A minibinder for ribosomal protein uL22: edits around an acidic loop

The feature that most sets this site apart is an aspartate on a target loop, which the starting binder grips through several neighboring residues at once. The target is the large ribosomal subunit protein uL22 from Myxococcota, a protein that helps build the large subunit of the ribosome. The binder is a small helical protein of 83 residues. All structures here are computed, and every claim about better or worse binding comes from a structure prediction model, not from a laboratory test.

Target sequence: MEAIAKARFQRISVRKARIILDMVRGKNVALALDELRFTNKAAAPIVEKLLSSAVANFENKYQQADLDKLVISRAFADKAPDQHMRRWRPRAQGSASRIQKGMSHLTVVISDGAGEEV
Starting binder sequence: SPRARAAEIAREIMRRLERARRMGPEARRREHERIARWLDEQGIEHFAEVVRRTADTGEMSPALRELLRRHIERKAEERLRQQ

The predicted pose of the binder on its target:
């Protein structure tokens, strides 16, 4: 059994989002939520809310959910387009062009591992 | 009804956790260990570990607290219906 949640257009760079998503990928959801409590990073509350949404989606989809057994099977982020600002100015002048602050789309998939193989 | 009684059990466990936040460190550790042992007896091993880990601070994220409450309620209802 699986459930997905997405958080679109989050005000966090994809790099910063991926650091936190990498930290929680493969972990039990209850344990990951506990670890996020002690993670003093801007992406941590975003991922916490995203995981909570995934659990809610899981519960709505499956009536006999074992919430203690949920694992984060997939966790990733994609760069969200900033069409209005970046398309009007094809090249920045007089500023550093190394790291752009952008938006990210975050996705998590949680699973209980039941009933898929063997 | 089993549903209503299960909700009461879940609320009481969560109230015990909230009261433990105001206890001294030793009393809080004892209360968390009692709750964790009860959770282990219900087969709720990962939440039991979380409860043990939070014994030092008494702090649990709101998302995790709500998840724990809901899961306790479901397990309590299941057991009451088997009696």
């Amino acid at each position: 059994m699986e459930a997905i949640a997405k958080a679109r257009f989050q005000r966090i760079s994809v790099r910063k989002a991926r650091i936190i998503l990498d930290m929680v990928r493969g972990k039990n959801v209850a344990l990951a939520l506990d670890e996020l409590r002690f993670t003093n990073k801007a992406a941590a509350p975003i991922v916490e809310k995203l995981l909570s949404s995934a659990v809610a989606n899981f519960e709505n989809k499956y009536q006999q959910a074992d919430l203690d057994k949920l694992v984060i099977s997939r966790a990733f982020a994609d760069k969200a387009p900033d069409q209005h600002m970046r398309r009007w100015r094809p090249r920045a002048q007089g500023s550093a062009s190394r790291i752009q602050k952008g938006m990210s789309h975050l996705t998590v998939v949680i699973s209980d591992g039941a009933g898929e193989e063997v | 009804s089993p549903r209503a009684r299960a909700a009461e059990i879940a609320r009481e466990i969560m109230r015990r956790l909230e009261r433990a936040r105001r206890m001294g460190p030793e009393a809080r550790r004892r209360e968390h260990e009692r709750i964790a042992r009860w959770l282990d007896e219900q087969g709720i091993e990962h939440f039991a570990e979380v409860v043990r880990r939070t014994a030092d601070t008494g702090e649990m994220s709101p998302a995790l607290r709500e998840l724990l409450r809901r899961h306790i309620e479901r397990k309590a209802e299941e057991r009451l219906r088997q009696q």

That aspartate is Asp68 of the target. In the starting model, the binder met it with Ile44 on a loop and with Glu45, His46 and Phe47 at the start of helix 3. His46 did the most, using both its backbone and its side chain to hydrogen-bond with Asp68 while also touching target Asn28 and Leu31. Further along helix 3, Val50 sat against target Ala30, Leu31 and Asp34. Helix 4 covered the rest of the site: Ala63 and Leu64 lay near target Glu48, Ala30, Leu33 and Asp34, Leu67 met the target's own Leu67, and Arg70 and Arg74 formed salt bridges with target Glu59. The site is therefore a greasy patch ringed by charge, mostly acidic. Each step below was compared with the best design so far, called the reference.

The first step combined E45P and H46K, at the start of helix 3. The pair was predicted to be harmful, and the starting design stayed the reference. Glu45 had paired its charge with target Lys69 and its backbone with Asp68; Pro45 kept only a marginal contact with Asp68. Lys46 held on to Asn28 and the backbone bond to Asp68, but lost Leu31 and the side-chain hydrogen bonds. The likely reason is this loss of polar contacts, though the pair cannot show which edit mattered more.

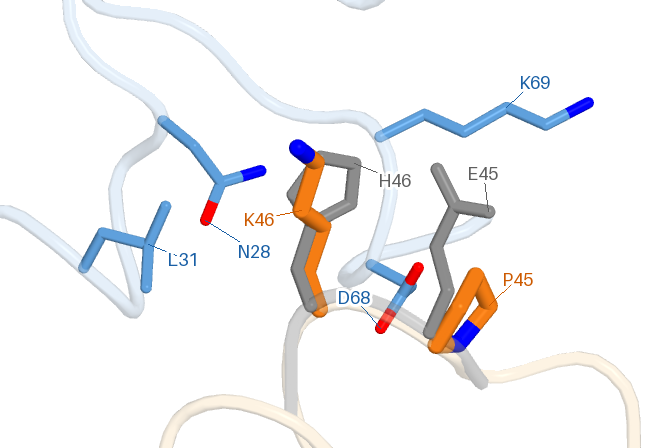
Close-up of H46K and E45P in the binder, old side chains gray and new ones orange, with target residues Asn28, Leu31, Asp68 and Lys69 in blue. Each close-up shows one of several predicted models, with close polar atoms joined by dashes; only those that persist from model to model count as bonds in the text.

The next step paired H46K with A63E, which lies on helix 4 beside target Glu48. This combination was predicted to be severely harmful, so the reference did not change. The model no longer settled on a clear way for the binder to dock. Placing a glutamate near target Glu48 brings two negative charges together, which may have contributed, but the lysine was present too and the blame cannot be divided here.

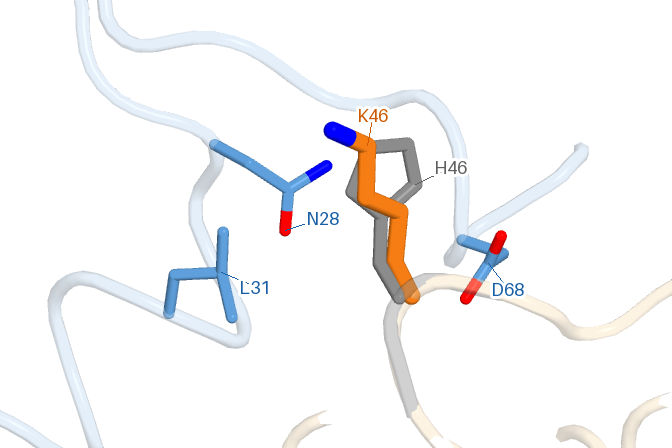
Close-up of H46K, with the variant laid onto the earlier design's pose and target residues Asn28, Leu31 and Asp68 shown.

A63I and R70Y, both on helix 4, came next. Together they were predicted to be helpful, and the double variant became the reference. Ala63 had touched only target Glu48, whereas Ile63 also reached Leu33 and Ser52. Arg70 had formed a salt bridge with target Glu59; Tyr70 replaced it with contact against Glu59 and the target's Leu67. The larger greasy side chain at 63 probably filled space that alanine left open, but this step alone could not separate it from the tyrosine.

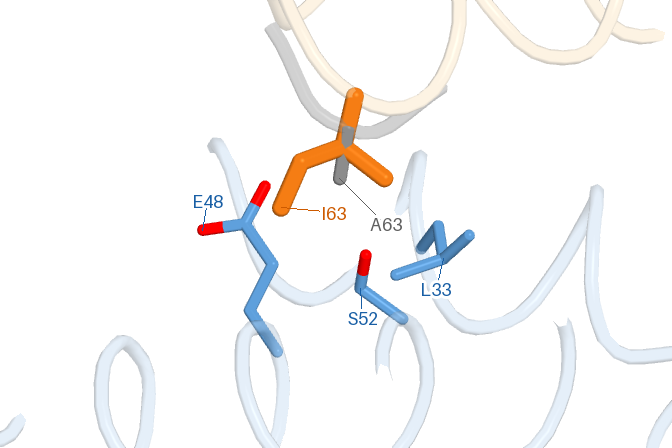
Close-up of A63I in the binder, with target residues Leu33, Glu48 and Ser52 shown.

H46K was then tried by itself on the new reference. It was predicted to be severely harmful, and the reference stood. His46 had been bonding to Asn28 and Asp68 and touching Leu31; with lysine, no definite docking arrangement remained. Lysine's positive charge might be expected to suit Asp68, so charge alone evidently did not replace what histidine provided. Losing the histidine's compact, polar ring is a plausible cause.

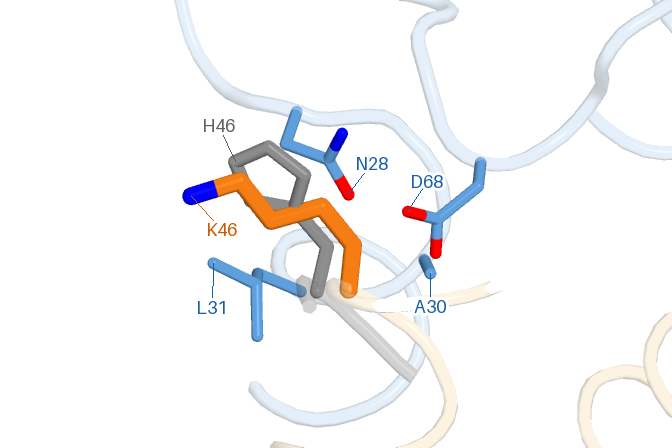
Close-up of H46K in the binder, with target residues Asn28, Ala30, Leu31 and Asp68 shown.

The following step joined H46K to F47N, the adjacent residue on helix 3. The pair was, by prediction, severely harmful, and it was not carried forward. Phe47 had rested against target Ala30, Leu67 and Asp68, with its backbone bonded to Asp68. Again the predicted docking became uncertain. Since H46K had just produced as large a loss alone, this result says little about asparagine at 47, even though a polar side chain looks a poor match for Ala30 and Leu67.

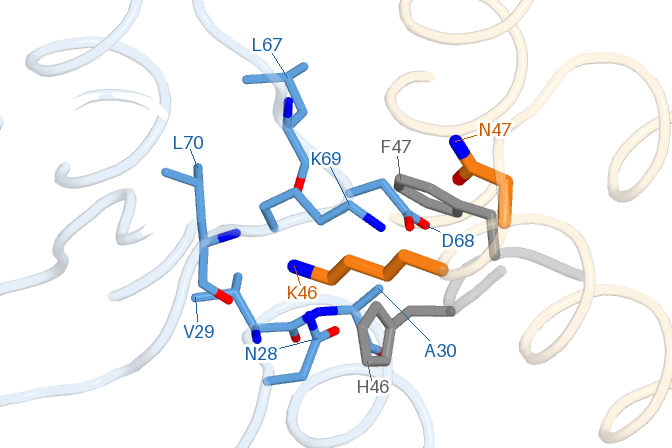
Close-up of H46K and F47N, with the variant laid onto the earlier design's pose and target residues Asn28, Val29, Ala30, Leu67, Asp68, Lys69 and Leu70 shown.

E59W changed a binder loop residue that faces target Arg37. It was predicted to be harmless, about level with the reference, which was kept. Glu59 of the binder had made a salt bridge with Arg37; Trp59 lay against the same arginine instead. A broad aromatic side chain can rest well against arginine, which may have offset the lost charge pairing.

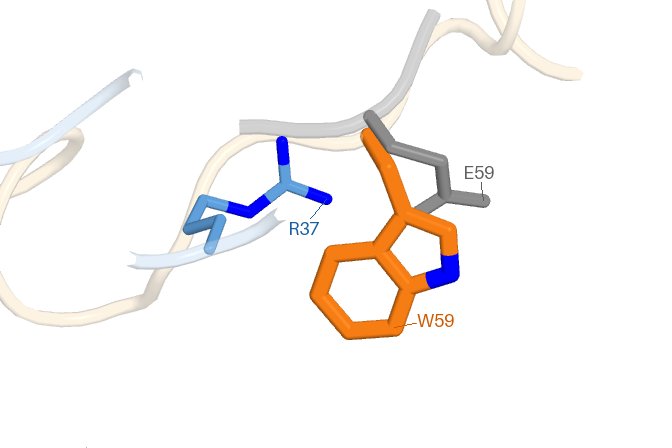
Close-up of E59W in the binder, with target residue Arg37 shown.

T54N, on helix 3 near target Asp34, followed. This edit was predicted to be harmful, and the reference remained in place. Thr54 had made only slight contact with Asp34, while Asn54 hydrogen-bonded to it. Elsewhere, His46 lost its contact with target Leu31. The new bond did not bring a predicted gain, and the contacts only partly explain why; the bulkier, more polar asparagine may have cost more than its bond returned.

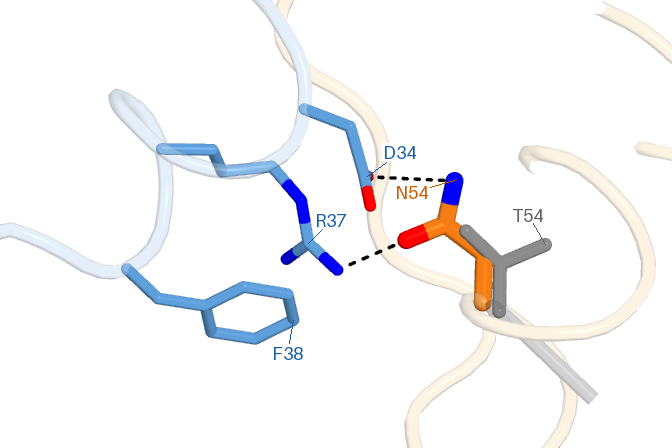
Close-up of T54N in the binder, with target residues Asp34, Arg37 and Phe38 shown.

F47L and E49G were tried together on helix 3. The prediction was severely harmful, and the reference was unchanged. Phe47 had covered Ala30, Leu67 and Asp68 of the target, and Glu49 had touched Leu31. With both replaced, the model lost any settled docking. Glycine tends to loosen helices, so E49G may have disturbed the helix that carries these contacts, but neither edit was tested apart from the other.

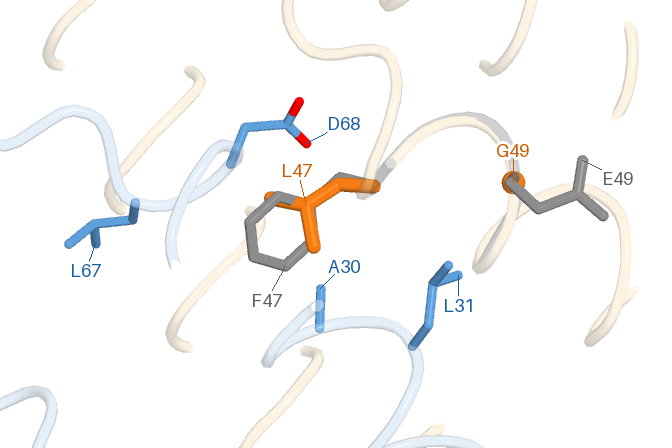
Close-up of F47L and E49G, with the variant laid onto the earlier design's pose and target residues Ala30, Leu31, Leu67 and Asp68 shown.

Y70R returned position 70 on helix 4 to its original arginine while keeping Ile63. It was predicted to be helpful and became the reference. Tyr70 had leaned on target Glu59 and Leu67; Arg70 restored the salt bridge with Glu59. Opposite charge is the likely advantage over tyrosine. The step also clarified the earlier pair: the reference now differed from the starting design only by A63I, so the isoleucine was a predicted gain that did not need the tyrosine.

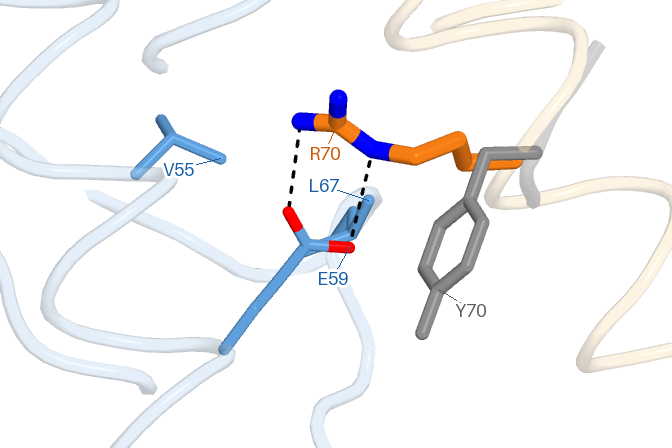
Close-up of Y70R in the binder, with target residues Val55, Glu59 and Leu67 shown.

E45P was then tested alone. It was predicted to be harmless, roughly equal to the reference, which was retained. Glu45 had offered only a backbone hydrogen bond to Asp68, and Pro45 gave that up for a marginal contact. His71 also lost its contact with Asp68. The neighboring His46 still held Asp68, which may be why the loss was tolerated.

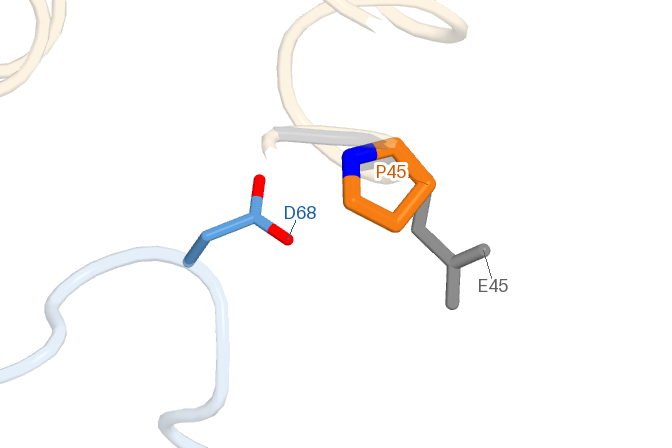
Close-up of E45P in the binder, with target residue Asp68 shown.

F47Y added a single hydroxyl group to the phenylalanine. This was predicted to be harmful, and the reference stayed. Tyr47 kept every contact Phe47 had made, with Ala30, Leu67 and Asp68, and His71 even gained a hydrogen bond to the backbone of Asp68. The contacts therefore do not explain the drop; one possibility is that the added polar group sat poorly in a mostly greasy spot.

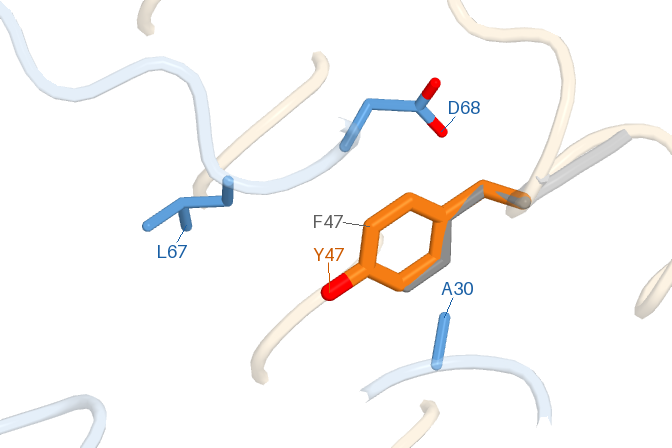
Close-up of F47Y in the binder, with target residues Ala30, Leu67 and Asp68 shown.

H71V, on helix 4, was predicted to be helpful, and it was carried forward as the new reference. His71 had hydrogen-bonded to target Asp66 and touched Leu67 and Asp68. Val71 kept only the contact with Leu67, but the binder's Leu67 and Arg74 now met that target leucine as well. Phe47, in turn, lost its contacts with Leu67 and Asp68. A greasy valine probably suits the leucine better than a polar histidine, enough to outweigh the lost bond.

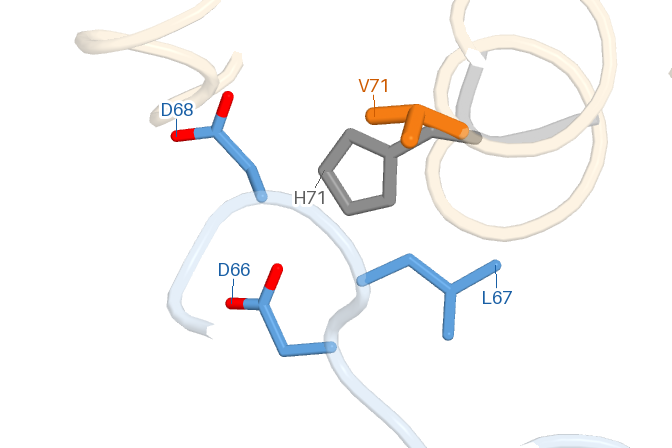
Close-up of H71V in the binder, with target residues Asp66, Leu67 and Asp68 shown.

E59R reversed the charge at the loop position facing target Arg37. It was predicted to be harmless, and the reference was kept. Glu59 had by now only grazed Arg37; Arg59 made a backbone hydrogen bond to it. Arg74 gained contact with target Glu59, while Arg53 lost its salt bridge with target Glu35. Those changes may roughly have cancelled out, despite two positive side chains lying near each other.

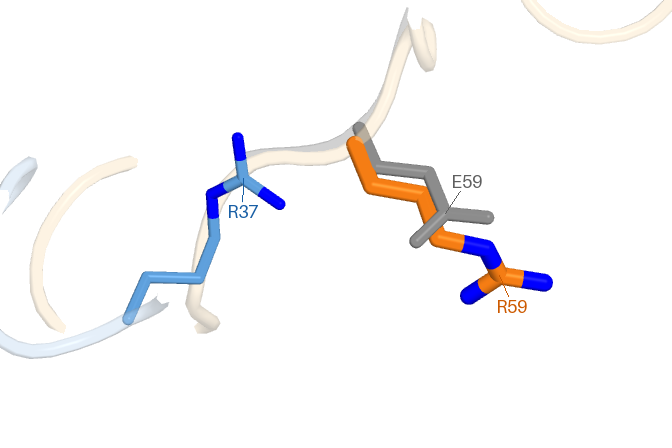
Close-up of E59R in the binder, with target residue Arg37 shown.

E45S gave position 45 a small, uncharged side chain. The prediction was again harmless, with the reference left as it was. Both Glu45 and Ser45 bonded to Asp68 through the backbone, so the glutamate side chain was probably adding little here.

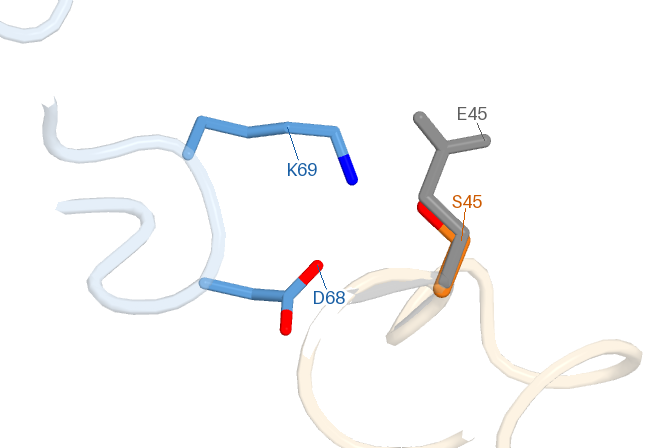
Close-up of E45S in the binder, with target residues Asp68 and Lys69 shown.

K75R swapped one positive side chain for another near the end of helix 4. It was predicted to be harmless, and the reference did not move. Lys75 and Arg75 both formed a salt bridge with target Asp66. The arginine also came near target Lys69, a like charge that may have cancelled any benefit.

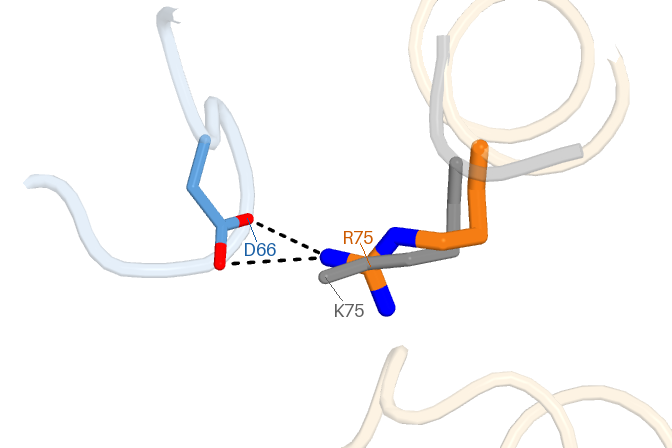
Close-up of K75R in the binder, with target residue Asp66 shown.

F47I replaced the aromatic ring with a branched aliphatic side chain. It too was predicted to be harmless, and it was not adopted. Phe47 had touched Ala30; Ile47 lost that contact but kept the backbone bond to Asp68. The binder's Leu67 picked up Ala30 while losing the target's Leu67, and His46 lost its bond to Asn28. Isoleucine is still greasy, which may be why the change was tolerated.

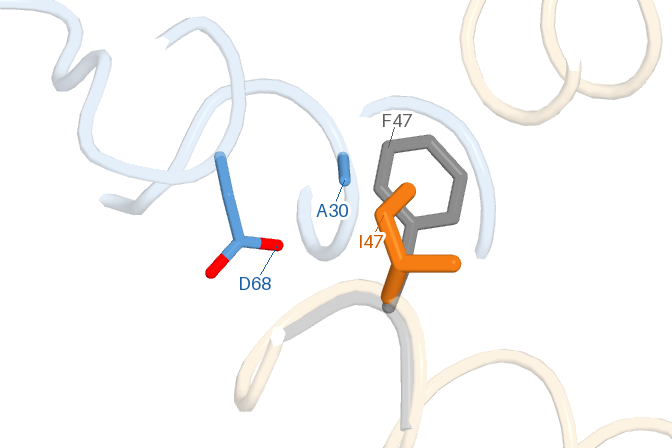
Close-up of F47I in the binder, with target residues Ala30 and Asp68 shown.

The best design overall was the reference set by H71V. It differs from the starting binder by A63I and H71V, with arginine back at position 70, and was predicted to be far better than the start.

Final binder sequence: SPRARAAEIAREIMRRLERARRMGPEARRREHERIARWLDEQGIEHFAEVVRRTADTGEMSPILRELLRRVIERKAEERLRQQ

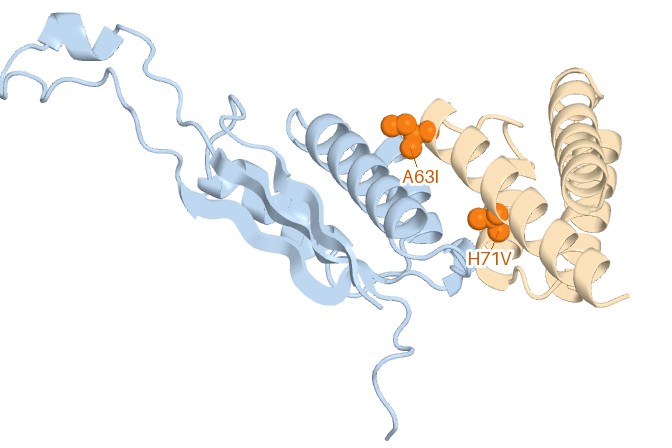
The whole final complex, with the target in pale blue, the binder in pale orange, and the side chains that differ from the start as orange spheres.

Taken together, the predictions favor a binder that holds Asp68 through the start of helix 3 and covers the greasy patch with helix 4. Position 46 carries much of the first task: histidine should stay, because lysine was unfavorable in every combination tried and severely so alone. Position 45 is forgiving, since proline and serine each matched glutamate in later references. Position 47 wants a greasy side chain. Phenylalanine and isoleucine were comparable, tyrosine was worse, and leucine and asparagine were tried only alongside other edits, so they remain unresolved.

On helix 4, position 63 favors isoleucine, which reaches Leu33, Glu48 and Ser52; glutamate there is a doubtful choice, though it was tested only with H46K. Position 70 favors arginine over tyrosine, opposite the acidic Glu59, and position 71 favors valine over histidine, against Leu67. Position 75 needs a positive charge for Asp66 in the models, and lysine and arginine served equally. Position 59 tolerated glutamate, tryptophan and arginine, so it offers little leverage but some freedom. Asparagine at 54 is best avoided, even though it gained a hydrogen bond, and glycine at 49 remains a risk that was never isolated. The broader lesson is that an added bond or a matching charge did not guarantee a predicted gain; how well the side chain suited its surroundings appeared to matter as much.